# Fitting a helical minibinder to a DUF4188 protein

An arginine sits on a target helix among leucines and a valine, its long, charged side chain offering a binder both a surface to lean on and a partner for acidic groups. It belongs to a DUF4188 domain-containing protein from Actinomycetes, the target of this 85-residue minibinder.

Target sequence: MLARRQVHLPKENVGRILQFADGSTTRVYRETTVDGGGPVEPCVLVVAFTLRLVRGRAHRFFEAESLLNTPLFVGFPGFVSKLWCAHDSRGVYRGLYEWDGAARARHYASSLWRVLELVSVPGSISYKVLPGLRRDEVLANPERMQDMVSGSGQGWWRLLSRT

Starting binder: MSEFDKKLDRLEELKEQGDFDSEEVSELARDSMIEMFNMYKKPYEEVDEEKVERFKELMEEFLEEQEKQAKENRKKAREELAKAQ

Folding the sequences together gives this model.
Amino acid sequence: MLARRQVHLPKENVGRILQFADGSTTRVYRETTVDGGGPVEPCVLVVAFTLRLVRGRAHRFFEAESLLNTPLFVGFPGFVSKLWCAHDSRGVYRGLYEWDGAARARHYASSLWRVLELVSVPGSISYKVLPGLRRDEVLANPERMQDMVSGSGQGWWRLLSRT
Amino acid sequence: MSEFDKKLDRLEELKEQGDFDSEEVSELARDSMIEMFNMYKKPYEEVDEEKVERFKELMEEFLEEQEKQAKENRKKAREELAKAQ
């Protein structure tokens, strides 16, 4: 996955408002994609966290906002795209990813956890792996996410249709 | 000695000097975190988990001290504001 694949920052989803089933609303401020023919084994990944000490000095230690805007996924096998979501009214940041392969998405998520646990409010980190779903499919028809619900407390990753 | 190990050695040196919040500390912490994260991008290589654990423990020490300092600074700021009233 090394040499010639380019990373792109398309604008068409920038500014898009996403509504989640837990009542939160966020805005996409960046989209990142890589060249390719799309995933063979599509998988959506949603990650959520709250930065610790947003206005405190701990931010300076890792420059957490700068780190947050670093494309850490570059170089992980299977990355397809990310929608970067601004924090919601409760301070929760989200990333909505597409991967080629659920195992690759899980590997990235577990690796990212090691970074997030140093900069996030304890207990605020969550991720959800949704095998078999395309990012554009869930944006167009969020009901597809409903089949993956397993119990309560699942609204933070589940998109709603636009109102 | 790897560049990662050198960064952690320098961070330990800065810790021993009582430097927990300089620009150098922040830059080393970020750069070593990125290097630690990059270890997981290599699918055919096992990650040296001792190096990762060393990194984690060291970062937790810095974060704990920075949180302590942040609490003290907020406390002092409230006290100064109260004096001004």

Every structure and every outcome described here was computed, and none was measured.

In the starting model, the binder's second and third helices lay across a site running from target F61 and F62, past L118 and that arginine, R114, to a loop containing F76. Each round made one or two substitutions in the incumbent, the best design up to that point, and was compared with it.

## Round 1: Y40L

Y40L ranked far lower than the starting design. Binder Y40 had touched target F76, H107, S111 and R114, hydrogen bonding to R114 and, through its backbone, to H107. With leucine, no reliable binding arrangement emerged. A shorter, branched side chain may be a poor replacement for a flat ring here.

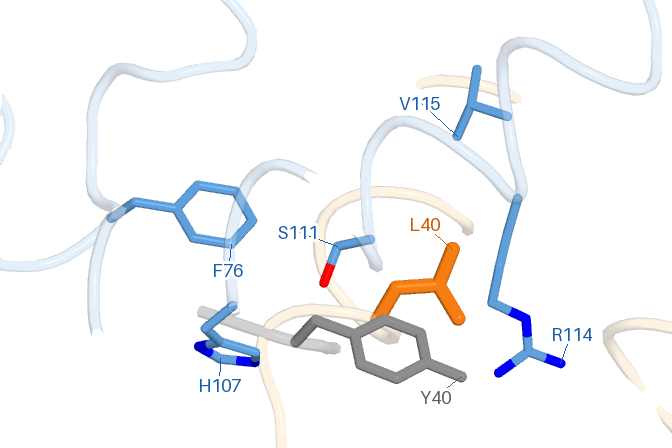
Y40L near target F76, H107, S111 and R114, with the old side chain gray, the new one orange and target residues blue. Each close-up shows one of several predicted models, with close polar atoms joined by dashes; some don't hold up in repeat predictions, and the text doesn't count them.

## Round 2: F55T

Predicted affinity decreased sharply with F55T. Binder F55 had rested against target L118, whereas threonine made no lasting contact. Binder S26 and I34 gained contacts, but the salt bridge between binder E49 and target R114 disappeared. Threonine was probably too small and polar to cover the leucine.

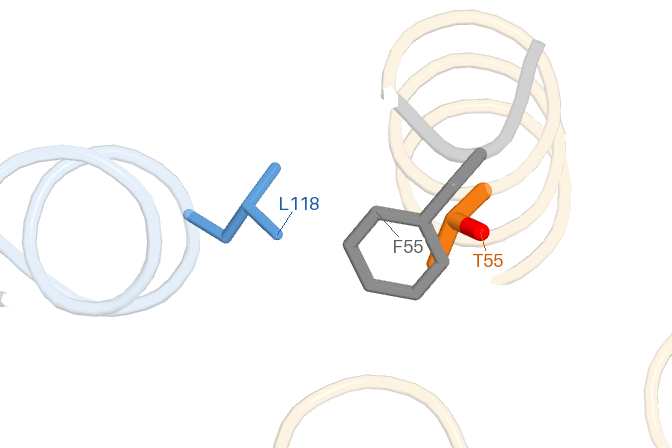
F55T beside target L118.

## Round 3: F37Y

F37Y was computed to be strongly unfavorable. Binder F37 had occupied a largely hydrophobic pocket formed by target L72, F76, Y108, S111, L112 and V115, and the tyrosine variant could not be placed with confidence. The added hydroxyl may have lacked room or a hydrogen-bonding partner.

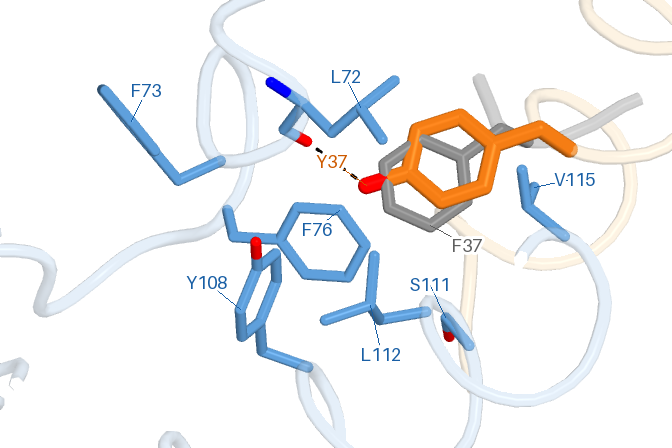
F37Y among target L72, F76, Y108, L112 and V115.

## Round 4: K41S/N73D

Predicted binding was much weaker for K41S/N73D. Binder K41 had hydrogen bonded to the backbone of target L72 and V74 while lying against G75 and F76. Serine kept only the F76 contact. Binder position 73 had no stable contact before or after, so the lost grip on the loop is the likelier cause, although neither substitution was tested alone.

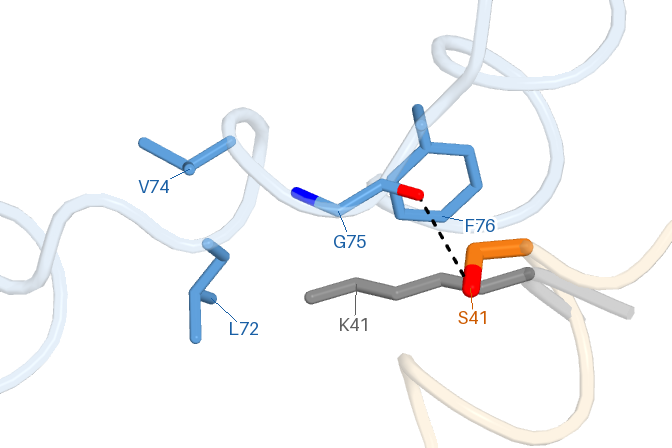
K41S beside target L72, V74, G75 and F76.

## Round 5: V52I

V52I ranked lower. Both valine and isoleucine merely grazed target R114. Elsewhere, binder I34 reached target L67, while binder K56 lost its salt bridge to E117 and binder L63 left L118. The extra bulk may have nudged the third helix.

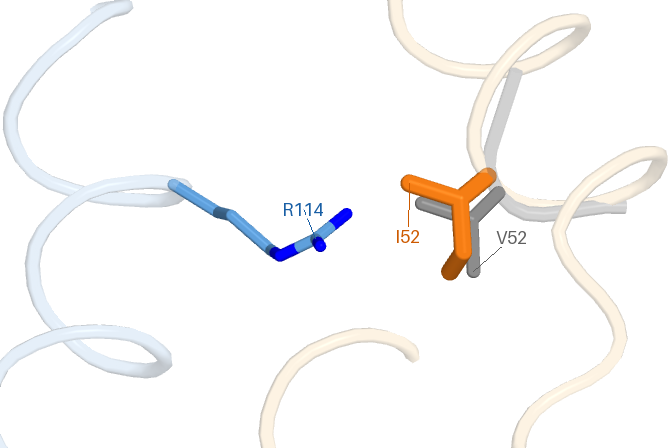
V52I near target R114.

## Round 6: Y40F

Y40F was predicted to diminish binding. The ring still met target F76, S111 and R114, and the backbone bond to H107 survived. Removing the hydroxyl cost the hydrogen bond to R114, however, and binder M36 also lost touch with that arginine. In this background, those losses plausibly went uncompensated.

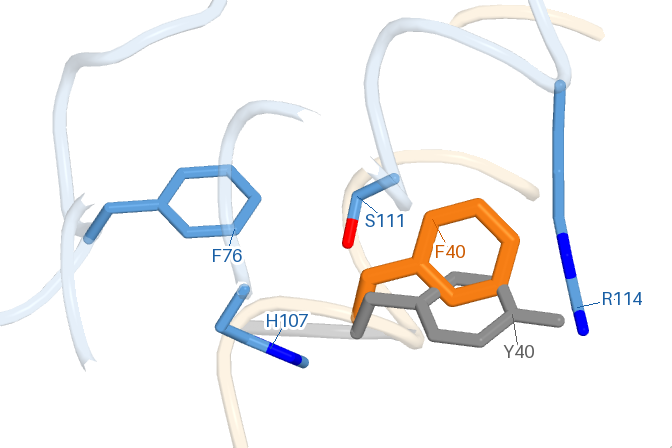
Y40F with target F76, H107, S111 and R114.

## Round 7: E49A

With E49A, predicted affinity decreased steeply. Binder E49 had formed a salt bridge with target R114, which alanine cannot do, and the variant yielded no dependable complex. The charge pair may help hold the third helix in position.

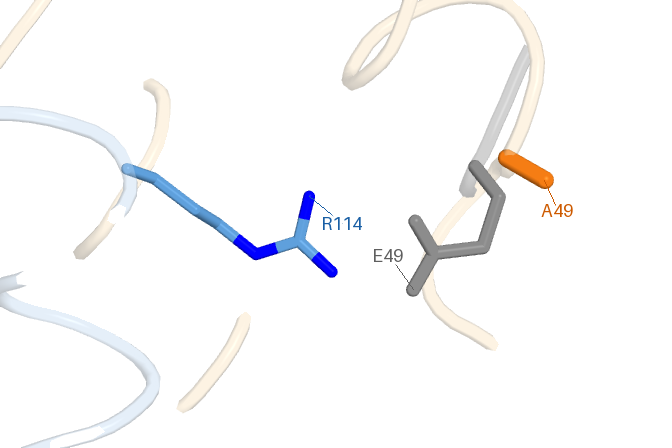
E49A near target R114, with the variant laid onto the earlier design's pose.

## Round 8: M33F

M33F ranked far below the incumbent. Binder M33 had touched target F62, L67, V115 and L118. Phenylalanine kept all but L118, and surrounding contacts were reshuffled: binder L63 also left L118, while binder K56 reached it. A rigid ring probably followed this uneven surface less well than flexible methionine.

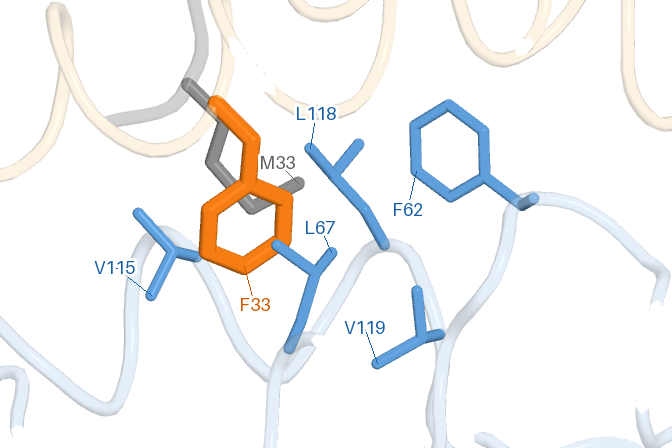
M33F among target F62, L67, V115, L118 and V119.

## Round 9: V25A/S26W

V25A/S26W was computed to be highly unfavorable. Binder V25 had leaned on target F61, while binder S26 only brushed R60 and F61. The variant had no convincing bound pose. Lost packing from the alanine, crowding from the tryptophan, or both could be responsible.

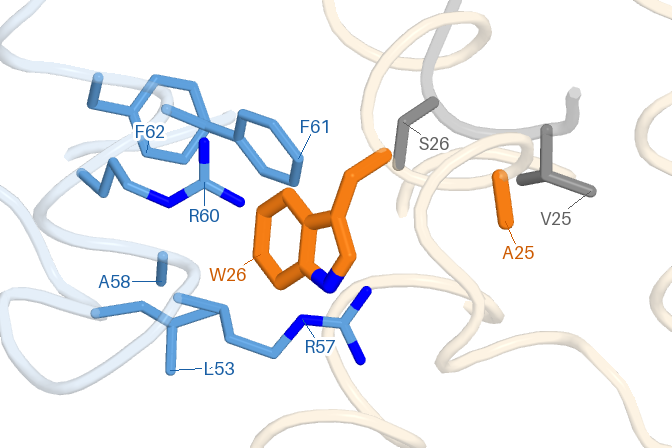
V25A and S26W near target R57, R60, F61 and F62.

## Round 10: F55V/F62W

Predicted binding was far weaker with F55V/F62W. Binder F55 had covered target L118, and the binder's own F62 had met target F61. The new complex was too uncertain to read. Shrinking position 55 echoed round 2, but the larger ring at 62 may also have contributed.

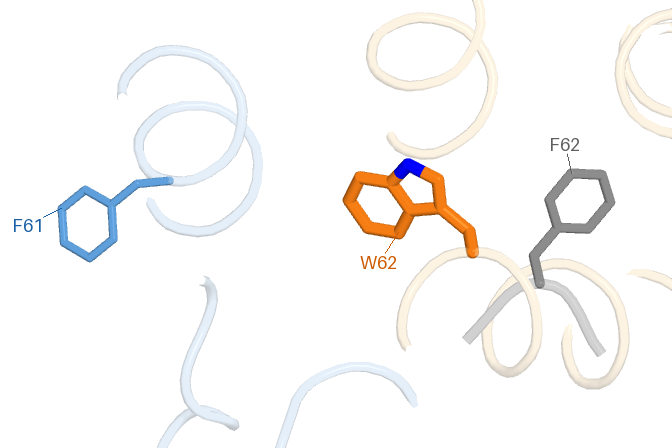
Binder substitution F62W beside target F61.

## Round 11: K41R

K41R was predicted to diminish binding greatly. Arginine preserved the charge, the hydrogen bonds to the backbone of target L72 and V74, and the F76 contact. It lost G75, and binder M33 slipped away from target L118. These modest changes do not readily explain so large a drop.

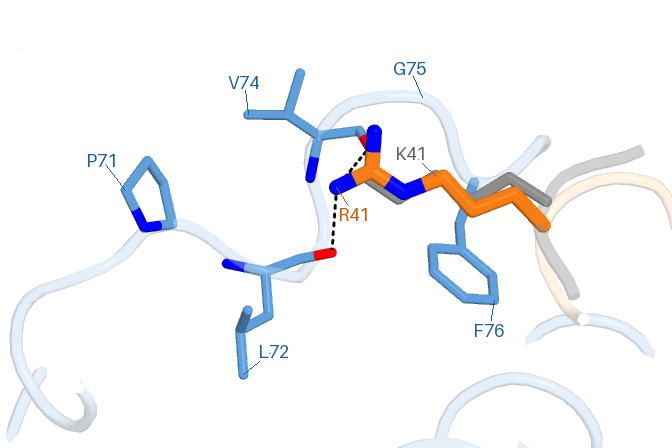
K41R beside target L72, V74, G75 and F76.

## Round 12: F37M

F37M ranked higher and became the incumbent. Methionine retained the ring's contacts with target F76, Y108, S111, L112 and V115, giving up L72 in this model, while binder S26 gained a contact with target E63. Together with round 3, this suggested that the pocket prefers a pliable, nonpolar side chain to extra bulk or polarity.

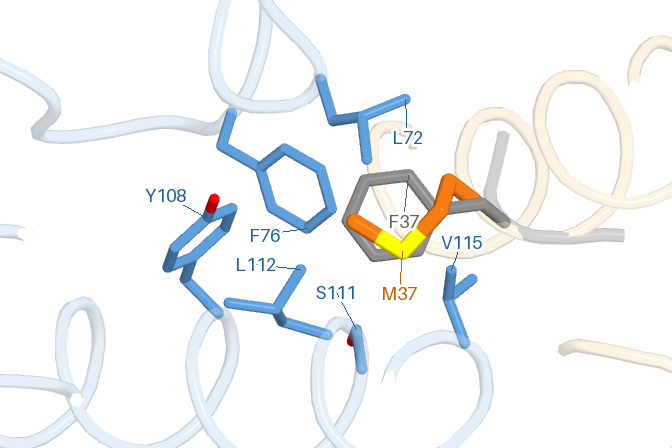
F37M among target L72, F76, Y108, L112 and V115.

## Round 13: K41M/F62N

Predicted affinity decreased markedly when K41M/F62N was added to the new incumbent. Methionine lacks the amino group with which binder K41 had bonded to the backbone of target V74, and asparagine removed the binder ring that had met target F61. No trustworthy pose was found, and either loss could account for that.

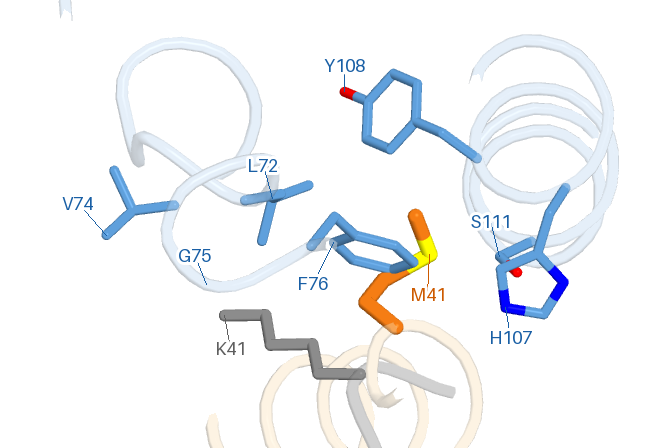
K41M near target V74, G75 and F76, with the variant laid onto the earlier design's pose.

## Round 14: S32G/Y40F

S32G/Y40F was predicted to boost binding, and both substitutions were carried forward alongside M37. Binder position 32 made no consistent target contact as serine or glycine. F40 kept the backbone bond to target H107 and stayed against S111 and R114, but lost F76 and the hydrogen bond to R114. Binder M36 shifted from R114 to V115 and L118, and binder K56 also reached L118.

Y40F alone had ranked lower in round 6, so context evidently mattered. Glycine, the methionine at 37, or both may have let the helix settle differently, but no single substitution can take the credit.

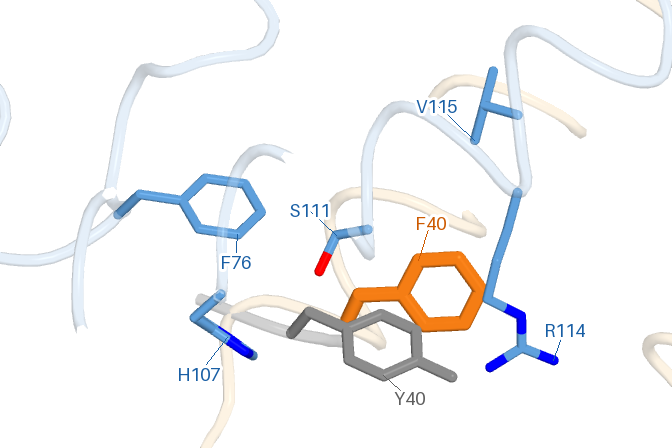
Y40F with target F76, H107, S111, R114 and V115.

## Round 15: M37F/F40Y

M37F/F40Y ranked much lower than the incumbent. It restored both original aromatic residues, leaving only G32 changed from the start. F37 touched the same pocket residues as M37, which had regained target L72 in the incumbent. Y40 recovered its hydrogen bond to R114 but left S111. Glycine evidently could not sustain the advantage alone, though the contacts say little about the size of the fall.

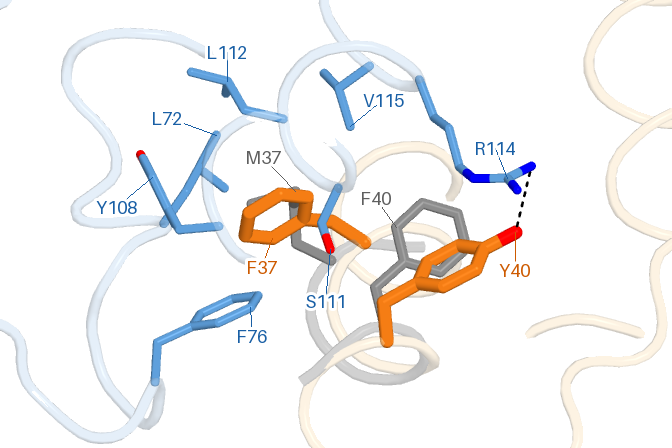
M37F and F40Y among target F76, Y108, S111, R114 and V115.

## Round 16: L63Q

L63Q left predicted binding about the same, and the incumbent stayed. Binder L63 had touched target R52 and F61. Glutamine met target F61 and F62 instead, and binder E60 lost its salt bridge to R52. This position seemed able to accept a polar side chain of similar size.

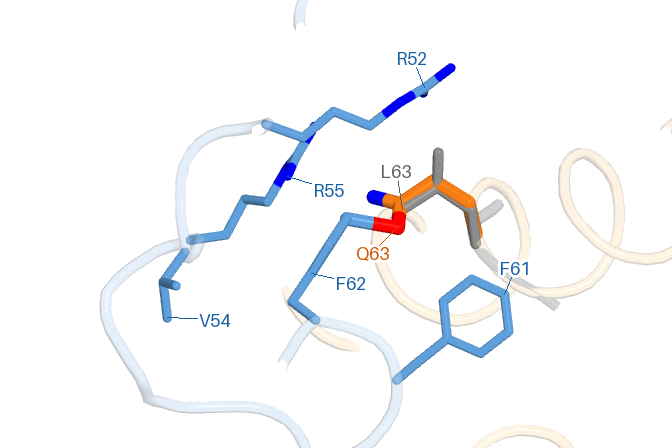
Binder substitution L63Q near target R52, F61 and F62.

## What the predictions favor

The best design overall was S32G/F37M/Y40F, which ranked higher than the start and had a confidently predicted interface.

Final binder: MSEFDKKLDRLEELKEQGDFDSEEVSELARDGMIEMMNMFKKPYEEVDEEKVERFKELMEEFLEEQEKQAKENRKKAREELAKAQ

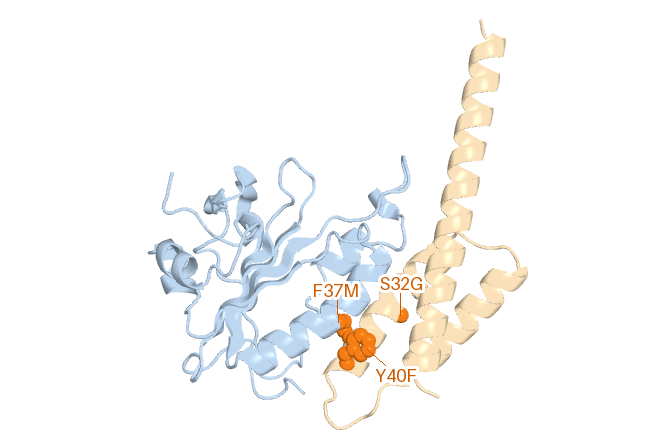
The whole final complex, with the target pale blue, the binder pale orange and side chains that differ from the start as orange spheres.

The predictions favored a flexible, nonpolar center on the binder's second helix: M37 in the pocket lined by target F76, Y108, L112 and V115, and M33, joined by M36, over V115 and L118. Binder position 40 did best with a ring against target R114, tyrosine in the starting background and phenylalanine in the company of G32 and M37. On the third helix, the large hydrophobic F55 was preferred over target L118.

Around that center, the models favored an acid at binder position 49 to pair with target R114, and lysine at 41 to reach the loop backbone at target V74. Binder position 63 tolerated glutamine, while positions 25, 26 and 62 were changed only in pairs, leaving their individual needs unsettled.

The changes to avoid, on these predictions, are rings at binder position 33, tyrosine at 37, leucine at 40, loss of the acid at 49, added bulk at 52, small side chains at 55, and even the conservative exchange of lysine for arginine at 41.